Biochemist: Which surface of the target, a DUF1330 domain-containing protein from Macrostomum lignano, does this 94-residue minibinder cover?

The target sequence is: MASYHGLKEPENVGYYAVIRFGKDIAYNYHNSIKRIASIIQRSHNGQDCAFLPDVQLIEGEDRRQYGYGLLYFPSFEAAKYWYECTNEVRQQDWLWSAAILLVPARGAFDKAMSVVEINDWSDFRDQTAFENEYLAELNDPSDGRWNVVACPDYLQYRLRSSWSPKYLVINQWPDVEAWRRYRQANGVRVHHFALTAATGTVAVGVNLNVH

The starting binder is: MKINIKSAEDIEEVFDKIMVFTFRKDGKNNIPLMDKVDDLLSQIFQIFLKKSFSEVDKILKKFYKKFEKKTKHGNALEVLDKLAEELLKELQSQ

A model of the two together, with the target as the first chain:
Amino acid sequence: MASYHGLKEPENVGYYAVIRFGKDIAYNYHNSIKRIASIIQRSHNGQDCAFLPDVQLIEGEDRRQYGYGLLYFPSFEAAKYWYECTNEVRQQDWLWSAAILLVPARGAFDKAMSVVEINDWSDFRDQTAFENEYLAELNDPSDGRWNVVACPDYLQYRLRSSWSPKYLVINQWPDVEAWRRYRQANGVRVHHFALTAATGTVAVGVNLNVH
Amino acid sequence: MKINIKSAEDIEEVFDKIMVFTFRKDGKNNIPLMDKVDDLLSQIFQIFLKKSFSEVDKILKKFYKKFEKKTKHGNALEVLDKLAEELLKELQSQ
């Protein structure tokens, strides 16, 4: 259903491939991406941004433990061709339990910001209230947060699997302490968003793809 | 294989198992089958299901067992194509 023909593409926007895999195959993913690193860079002008094999689930519940990968491409077409048209990619063994979403980038990934927070929101009670409250926070840089993805479902393109967040938000933080200070200062705020926005999951991990 | 459907993620896991089973049999990914799996999952999540997860569990268990059995002596993609039509009809039926 969610084909690229239905997407509203912003002009000259890069794209992330957001990859969610079963935690049990995290190092299959990691080793495979490193093995094809030159294909990503030279053939598609992409970048391997993040590897999050261990995340802490802060909010929500998952039936299966997940890890995450994040690749950046200069265009929707580059990202799509990387997956759809590259045999070496299609033969990777981590695809068995992977979901892959293409989403427009809001910001360039910063490897110096080691903590990655992935917000997968669904079942909105009041999406307008969510957008007014939470997305306004994303535009306030005073807490050290760096937002790289904020993507409603109609701007997502599913390459693999049925993973379909109603809203996907990916933030970076300089370190765990910066993230903790935000959570402490906004204690019941996360609960408040659940009252006005939706249920979902929030996962936080340290990016192991920094050196 | 243990199938126990309580969520959308559990439905996806059935199809992960199909791909693992096929990979183990063939020694490589069956790319057309992977594309069919993604298309079928998209169709499953677009239909309005009037069935409980318990009923979906029974349907998917039957579907998976048939897939394994028939793929032992047949082409995996052809088997999936035929079973996918039956699966969608059962999931949509009153």
């Amino acid at each position: 259903m969610a084909s690229y023909h239905g997407l509203k593409e912003p002009e000259n926007v890069g794209y992330y491939a957001v990859i969610r895999f079963g935690k049990d195959i995290a190092y299959n993913y990691h080793n495979s991406i490193k093995r094809i690193a030159s294909i990503i860079q030279r053939s598609h002008n992409g970048q391997d941004c993040a590897f999050l094999p261990d995340v802490q689930l802060i909010e929500g519940e998952d039936r299966r433990q997940y890890g995450y990968g994040l690749l950046y491409f200069p265009s929707f077409e580059a990202a799509k061709y990387w997956y759809e048209c590259t045999n070496e990619v299609r033969q990777q063994d981590w695809l068995w339990s992977a979901a892959i979403l293409l989403v427009p980038a809001r910001g360039a990934f910063d490897k110096a910001m080691s903590v990655v927070e992935i917000n997968d929101w669904s079942d909105f009670r009041d999406q307008t209230a969510f957008e007014n409250e939470y997305l306004a926070e994303l535009n306030d840089p005073s807490d050290g947060r760096w937002n790289v993805v904020a993507c409603p479902d109609y701007l997502q393109y599913r390459l693999r699997s049925s993973w379909s967040p109603k809203y996907l938000v990916i933030n970076q933080w300089p370190d765990v302490e910066a993230w903790r200070r935000y959570r402490q200062a906004n204690g019941v705020r996360v609960h408040h968003f659940a009252l006005t926005a939706a249920t979902g999951t929030v996962a936080v991990g340290v990016n192991l793809n920094v050196h | 294989m243990k199938i126990n459907i309580k969520s959308a993620e559990d439905i996806e896991e059935v199809f992960d198992k199909i791909m693992v089973f096929t990979f183990r049999k063939d020694g490589k990914n069956n790319i057309p089958l992977m594309d069919k799996v993604d298309d079928l999952l998209s169709q499953i999540f677009q239909i309005f299901l009037k069935k409980s997860f318990s009923e979906v569990d029974k349907i998917l268990k039957k579907f998976y067992k048939k897939f394994e059995k028939k793929t032992k002596h047949g082409n995996a993609l052809e088997v999936l194509d035929k079973l996918a039509e039956e699966l969608l009809k059962e999931l949509q039926s009153q």

Structural biologist: Its first two helices cover an arginine-rich surface, including target Arg63, Arg64, Arg90 and the loop from Arg160 to Ser162, along with the aromatic ring of Trp96. All structures and effects here are computed predictions of the interface, not measurements.

Biochemist: Substitutions are all in the binder, each mutant built on the baseline, the best design so far. What does Ala8Pro do?

Structural biologist: Ala8, at the start of helix 1, makes no lasting target contact. The mutant ranks worse, and its placement on the target is uncertain. The contacts don't explain why.

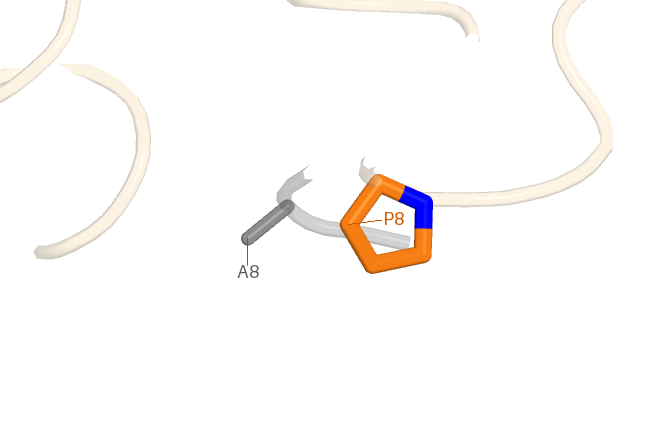
Binder Ala8Pro, with no target residue close enough to draw; close-ups show old side chains in gray, new ones in orange and target residues in blue. Throughout, dashed lines are the polar contacts of just the one model drawn; the text counts only contacts that most of the models share.

Biochemist: And Glu13Tyr, further along that helix?

Structural biologist: Glu13 also lacks a steady partner. The predicted effect is positive, so this becomes the baseline. Tyr13 lies against target Arg64, and aromatic rings often pair well with arginine, which may account for the gain. Elsewhere, binder Met34 reaches target Arg160, while binder Glu12 loses its hydrogen bond to Ser161.

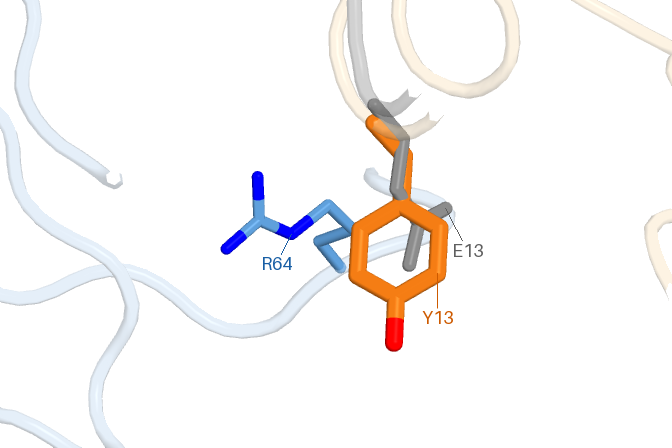
Binder Glu13Tyr beside target Arg64.

Biochemist: What about Lys25Arg/Gln46His/Lys89Glu?

Structural biologist: These sit in helices 1, 2 and 4, and none engages the target consistently. The mutant is inferior by the score. The new side chains find no partners either, leaving the drop unexplained.

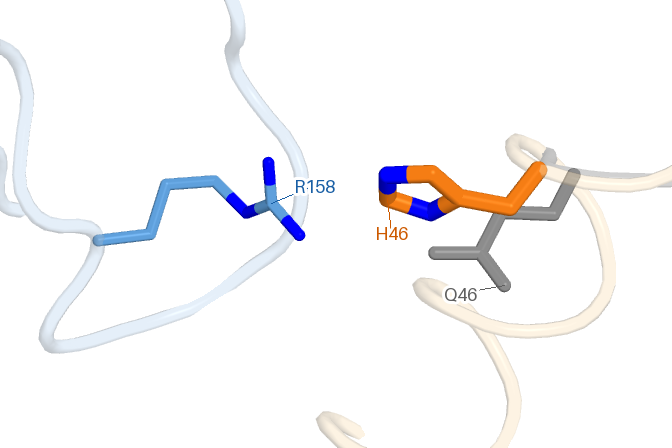
Binder Gln46His with target Arg158.

Biochemist: How does Met34Asn fare?

Structural biologist: Met34, in helix 2, rests against target Leu95 and Arg160. The substitution is predicted to be very damaging, and no reliable pose emerges. A short, polar amide probably cannot replace methionine's long, flexible hydrophobic chain.

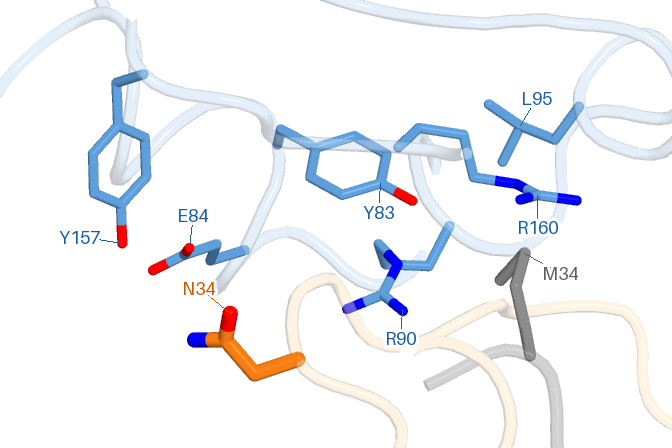
Binder Met34Asn laid onto the earlier pose, with target residues including Leu95 and Arg160.

Biochemist: And Asn4Glu/Phe23Tyr/Asn29Tyr?

Structural biologist: Loop residue Asn4 grazes target Arg63, and Phe23 in helix 1 contacts Trp96. Asn29, in the loop after that helix, hydrogen-bonds with target Arg90, Gln91 and Gln92. The mutant ranks far worse and has no dependable pose. Losing Asn29's bonds could matter, but no substitution is isolated.

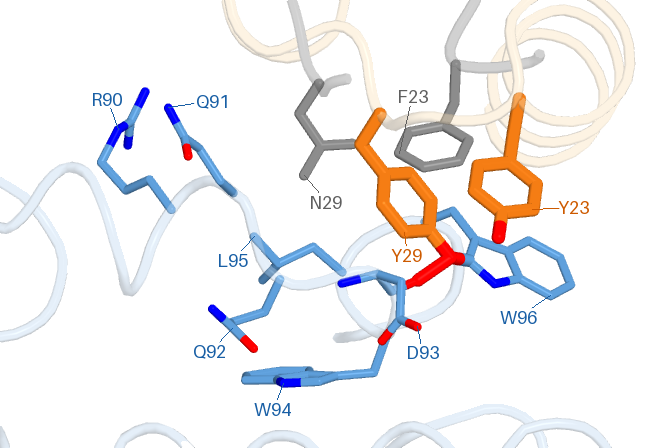
Binder Asn29Tyr and Phe23Tyr beside the target stretch from Arg90 to Trp96.

Biochemist: What happens with Ala8Pro on the Tyr13 baseline?

Structural biologist: Ala8 still has no stable contact. The predicted effect is strongly negative, again without a trustworthy pose. Proline restricts the backbone, but often suits a helix's start, so the cause stays unclear.

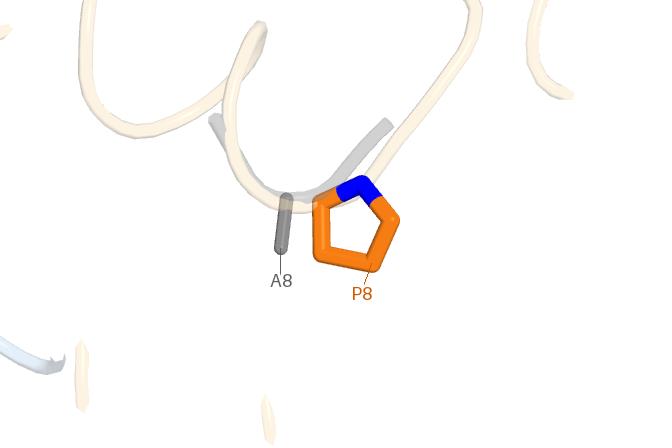
Binder Ala8Pro, with no target residue near enough to show.

Biochemist: How about Asn29Asp/Asp39Ser/Thr71Ser?

Structural biologist: Asn29 bonds to the target backbone, while Asp39 in helix 2 and Thr71 in helix 3 have no regular partners. This is predicted to destabilize the complex greatly, leaving the pose unresolved. Aspartate lacks asparagine's side-chain hydrogen-bond donor, a possible cause among three simultaneous changes.

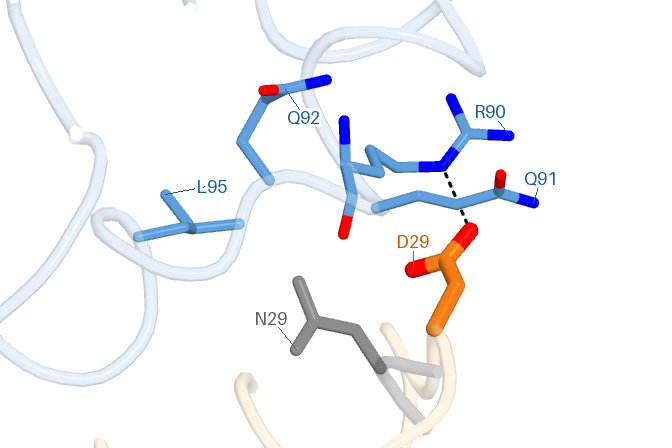
Binder Asn29Asp with target Arg90, Gln91, Gln92 and Leu95.

Biochemist: What does the charge reversal Glu12Lys do?

Structural biologist: Glu12, in helix 1, forms a salt bridge with target Arg20 and a hydrogen bond with Ser162. The mutant is far inferior by the score and cannot be placed with confidence. Lysine would presumably swap attraction to Arg20 for repulsion.

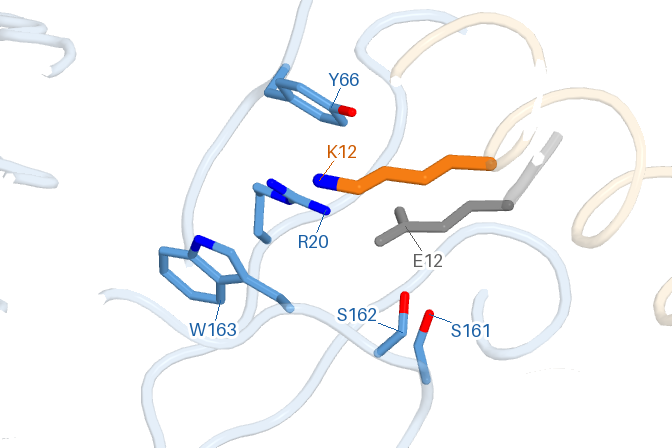
Binder Glu12Lys laid onto the earlier pose, with target residues including Arg20 and Ser162.

Biochemist: And Asp10Phe/Asp16Ala/Phe45Tyr?

Structural biologist: In helix 1, Asp10 pairs with target Arg63, and Asp16 pairs with Arg64 and touches Ser97. Phe45, in helix 2, meets target Ser162. The combination ranks much worse. Phe10 and Ala16 still touch Arg63 and Ser97, and Tyr45 contacts target Arg158 and hydrogen-bonds to Ser164. Both salt bridges vanish, however, and that plausibly outweighs the gains.

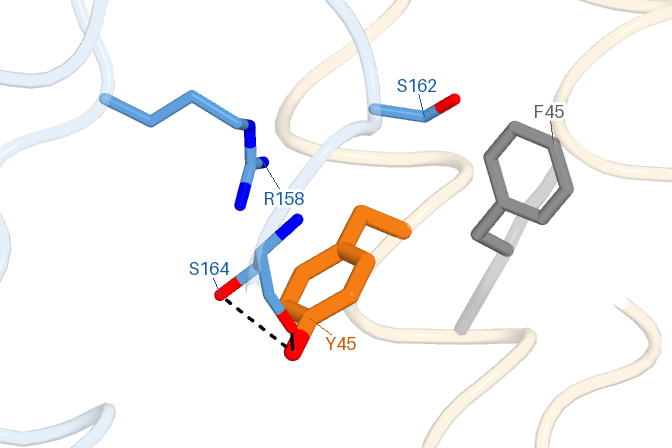
Binder Phe45Tyr with target Arg158, Ser162 and Ser164.

Biochemist: What about Glu12Ile?

Structural biologist: This replaces the same partner of target Arg20 and Ser162. It is predicted to be highly damaging, with no convincing pose. Isoleucine is uncharged, so repulsion cannot be the whole story at position 12; the carboxylate itself seems to matter.

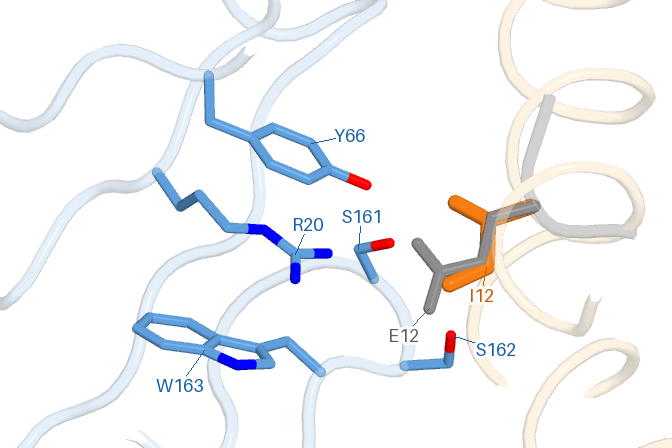
Binder Glu12Ile laid onto the earlier pose, with target residues including Arg20, Ser161 and Ser162.

Biochemist: And Asp10Trp/Glu12Ser/Met34Ile?

Structural biologist: The original residues engage target Arg63, Arg20 with Ser162, and Leu95 with Arg160, respectively. The predicted effect is sharply negative, and the pose is uncertain. That fits the earlier results at positions 12 and 34, without singling out either.

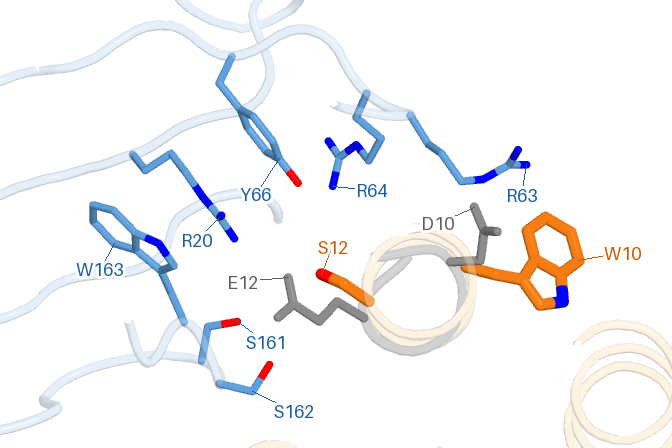
Binder Glu12Ser and Asp10Trp laid onto the earlier pose, with target residues including Arg20, Arg63 and Ser162.

Biochemist: How does Asp38Asn compare?

Structural biologist: Asp38, in helix 2, makes a salt bridge to target Arg160 and a hydrogen bond to Ser161's backbone. The substitution is predicted to destabilize the complex severely, and no firm placement results. Asparagine has nearly the same shape, which points to the lost charge.

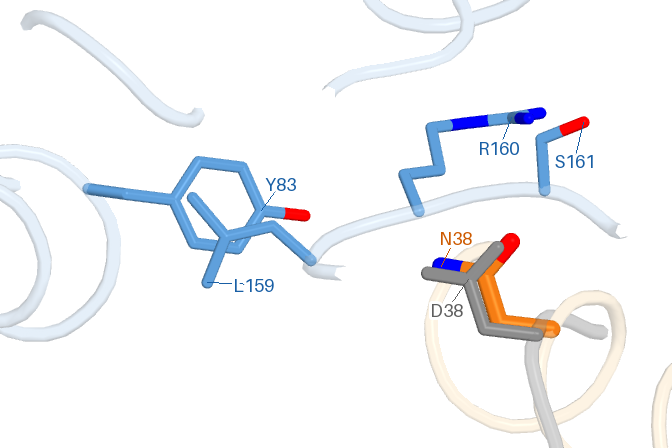
Binder Asp38Asn with target Tyr83, Leu159, Arg160 and Ser161.

Biochemist: And Asp35His, one turn away?

Structural biologist: Asp35 forms a salt bridge with target Arg90. The change is predicted to be tolerated, ranking about level, so the baseline stays. The pose shifts: His35 meets target Trp96, and binder Asp16 and Lys17 pair with target Arg160 and Asp24. These may offset the lost bridge and hydrogen bonds lost by binder Glu9 and Asn29.

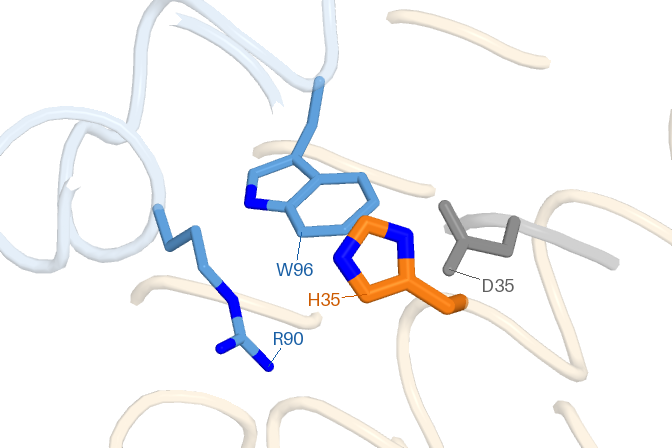
Binder Asp35His with target Arg90 and Trp96.

Biochemist: What does Leu41Ile do?

Structural biologist: Leu41, in helix 2, sits against target Ser162. The mutant ranks far worse. Ile41 only brushes that serine, and binder Glu12 loses its bridge to Arg20. Branching nearer the backbone may disturb the local fit.

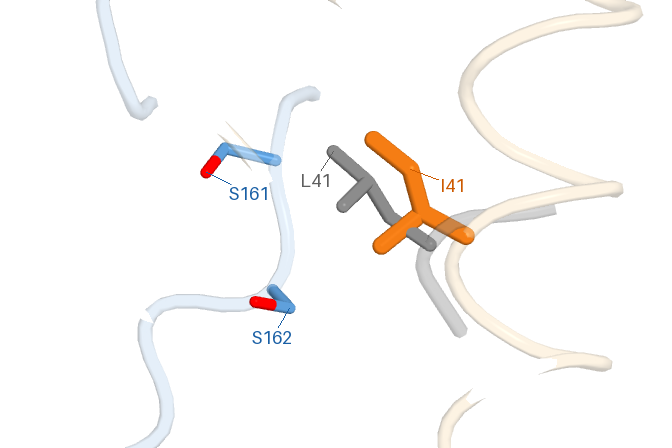
Binder Leu41Ile with target Ser161 and Ser162.

Biochemist: And Thr71Ser by itself?

Structural biologist: Thr71, in helix 3, has no persistent target contact. The mutant is far superior by the score and becomes the baseline. Ser71 has none either, yet binder Glu12 regains target Ser161, and binder Asp16 and Lys17 bridge to target Arg160 and Asp24. Binder Glu9 and Asn29 lose hydrogen bonds. Any influence is presumably indirect, and since Asp35His makes similar trades without improving, the contacts don't fully explain it. The result does shift suspicion in the earlier triple toward Asn29Asp or Asp39Ser.

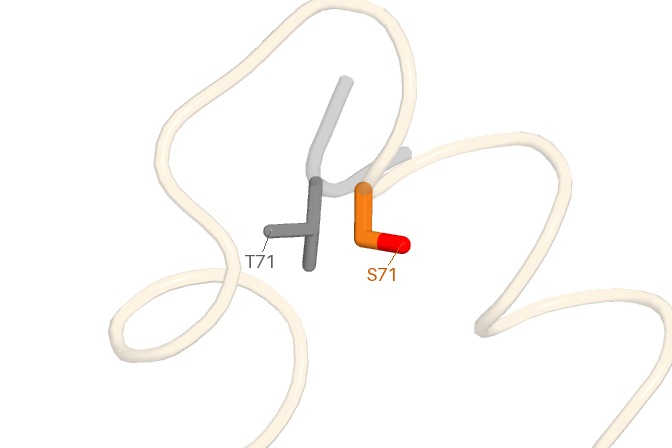
Binder Thr71Ser, with the old binder laid onto the new pose and no target residue close enough to draw.

Biochemist: How about Ser7Arg/Tyr13Gln/Lys17Leu?

Structural biologist: Ser7, just before helix 1, hydrogen-bonds to target Arg63, Tyr13 leans on Arg64, and Lys17 pairs with target Asp24. The predicted effect is heavily negative, without a credible pose. Lost contacts, or a new positive charge near Arg63, could each contribute.

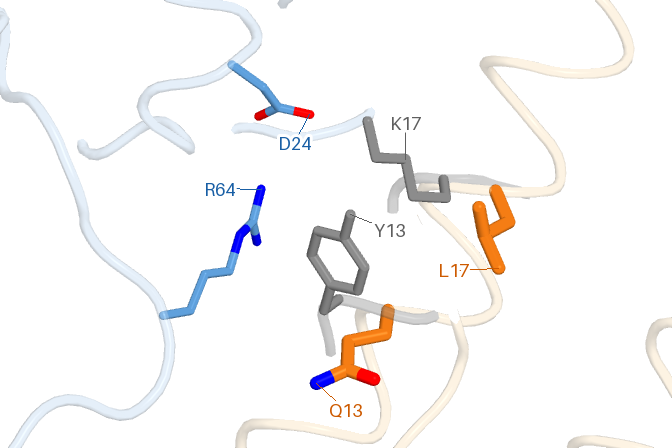
Binder Tyr13Gln and Lys17Leu laid onto the earlier pose, with target Asp24 and Arg64.

Biochemist: And Ala8Pro/Arg24Glu/Leu40Lys?

Structural biologist: Binder Arg24, in helix 1, bridges to target Asp93; Ala8 and helix 2's Leu40 lack steady contacts. The combination is predicted to be advantageous and becomes the baseline. Pro8 grazes target Ser162, Lys40 has no stable partner, and Glu24 sits near like-charged Asp93, hardly an obvious benefit. Binder Asp10 gains a bridge to Arg64 and Glu12 gains contacts with Ser161 and Ser162, though Phe45 leaves Ser162. Those gains may help, but no single substitution earns the credit. Proline's effect apparently depends on context.

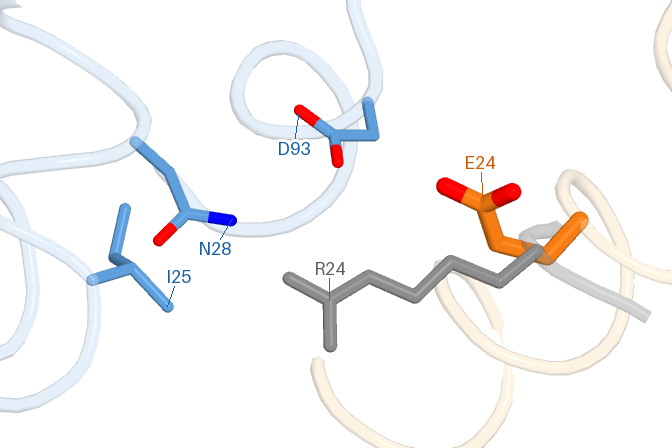
Binder Arg24Glu with target Ile25, Asn28 and Asp93.

Biochemist: What about Asn4Tyr/Asp10Asn/Asp35Val?

Structural biologist: Asn4 skims target Arg63, Asp10 bridges to Arg63 and Arg64, and Asp35 to Arg90. The mutant ranks much worse, and its pose is unreliable. Removing two acids from this positive surface is a likely cause, although histidine is tolerated at position 35.

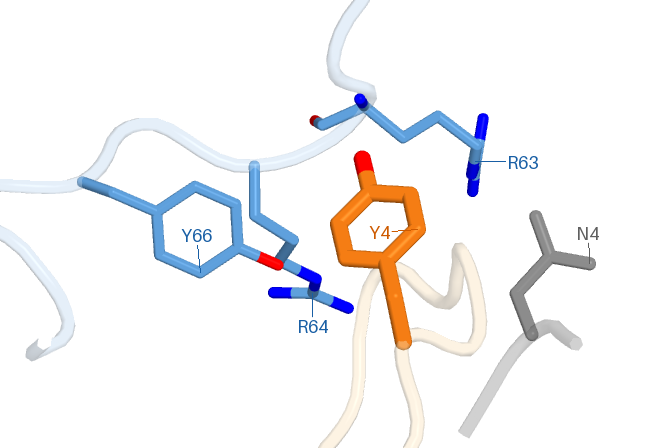
Binder Asn4Tyr laid onto the earlier pose, with target Arg63, Arg64 and Tyr66.

Biochemist: Which design comes out best overall?

Structural biologist: The one carrying Ala8Pro/Glu13Tyr/Arg24Glu/Leu40Lys/Thr71Ser. It ranks far better than the start, with a confidently predicted interface.

Its sequence is: MKINIKSPEDIEYVFDKIMVFTFEKDGKNNIPLMDKVDDKLSQIFQIFLKKSFSEVDKILKKFYKKFEKKSKHGNALEVLDKLAEELLKELQSQ

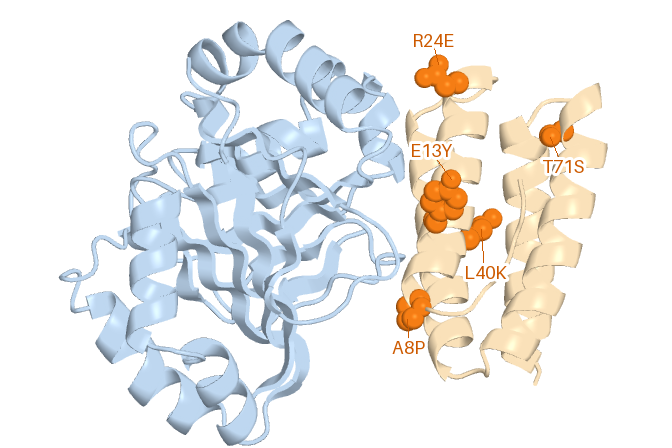
The whole final complex, with the target in pale blue, the binder in pale orange and side chains that differ from the start as orange spheres.

Biochemist: So what does this target want from a binder?

Structural biologist: The predictions favor acids facing its arginines, most clearly binder Glu12 at target Arg20 and binder Asp38 at Arg160 and Arg158. Asp10 and Asp16 add bridges, though they change only in combinations, while position 35 is more forgiving. Around target Trp96, the model places hydrophobic binder residues Met19, Val20, Phe23, Ile31 and Met34, of which only Met34 is substituted alone. The predictions also favor tyrosine at binder position 13, against target Arg64, leucine over isoleucine at 41 and, away from the interface, serine at 71. They argue against removing the negative charge at 12 or 38 and against a short polar side chain at 34.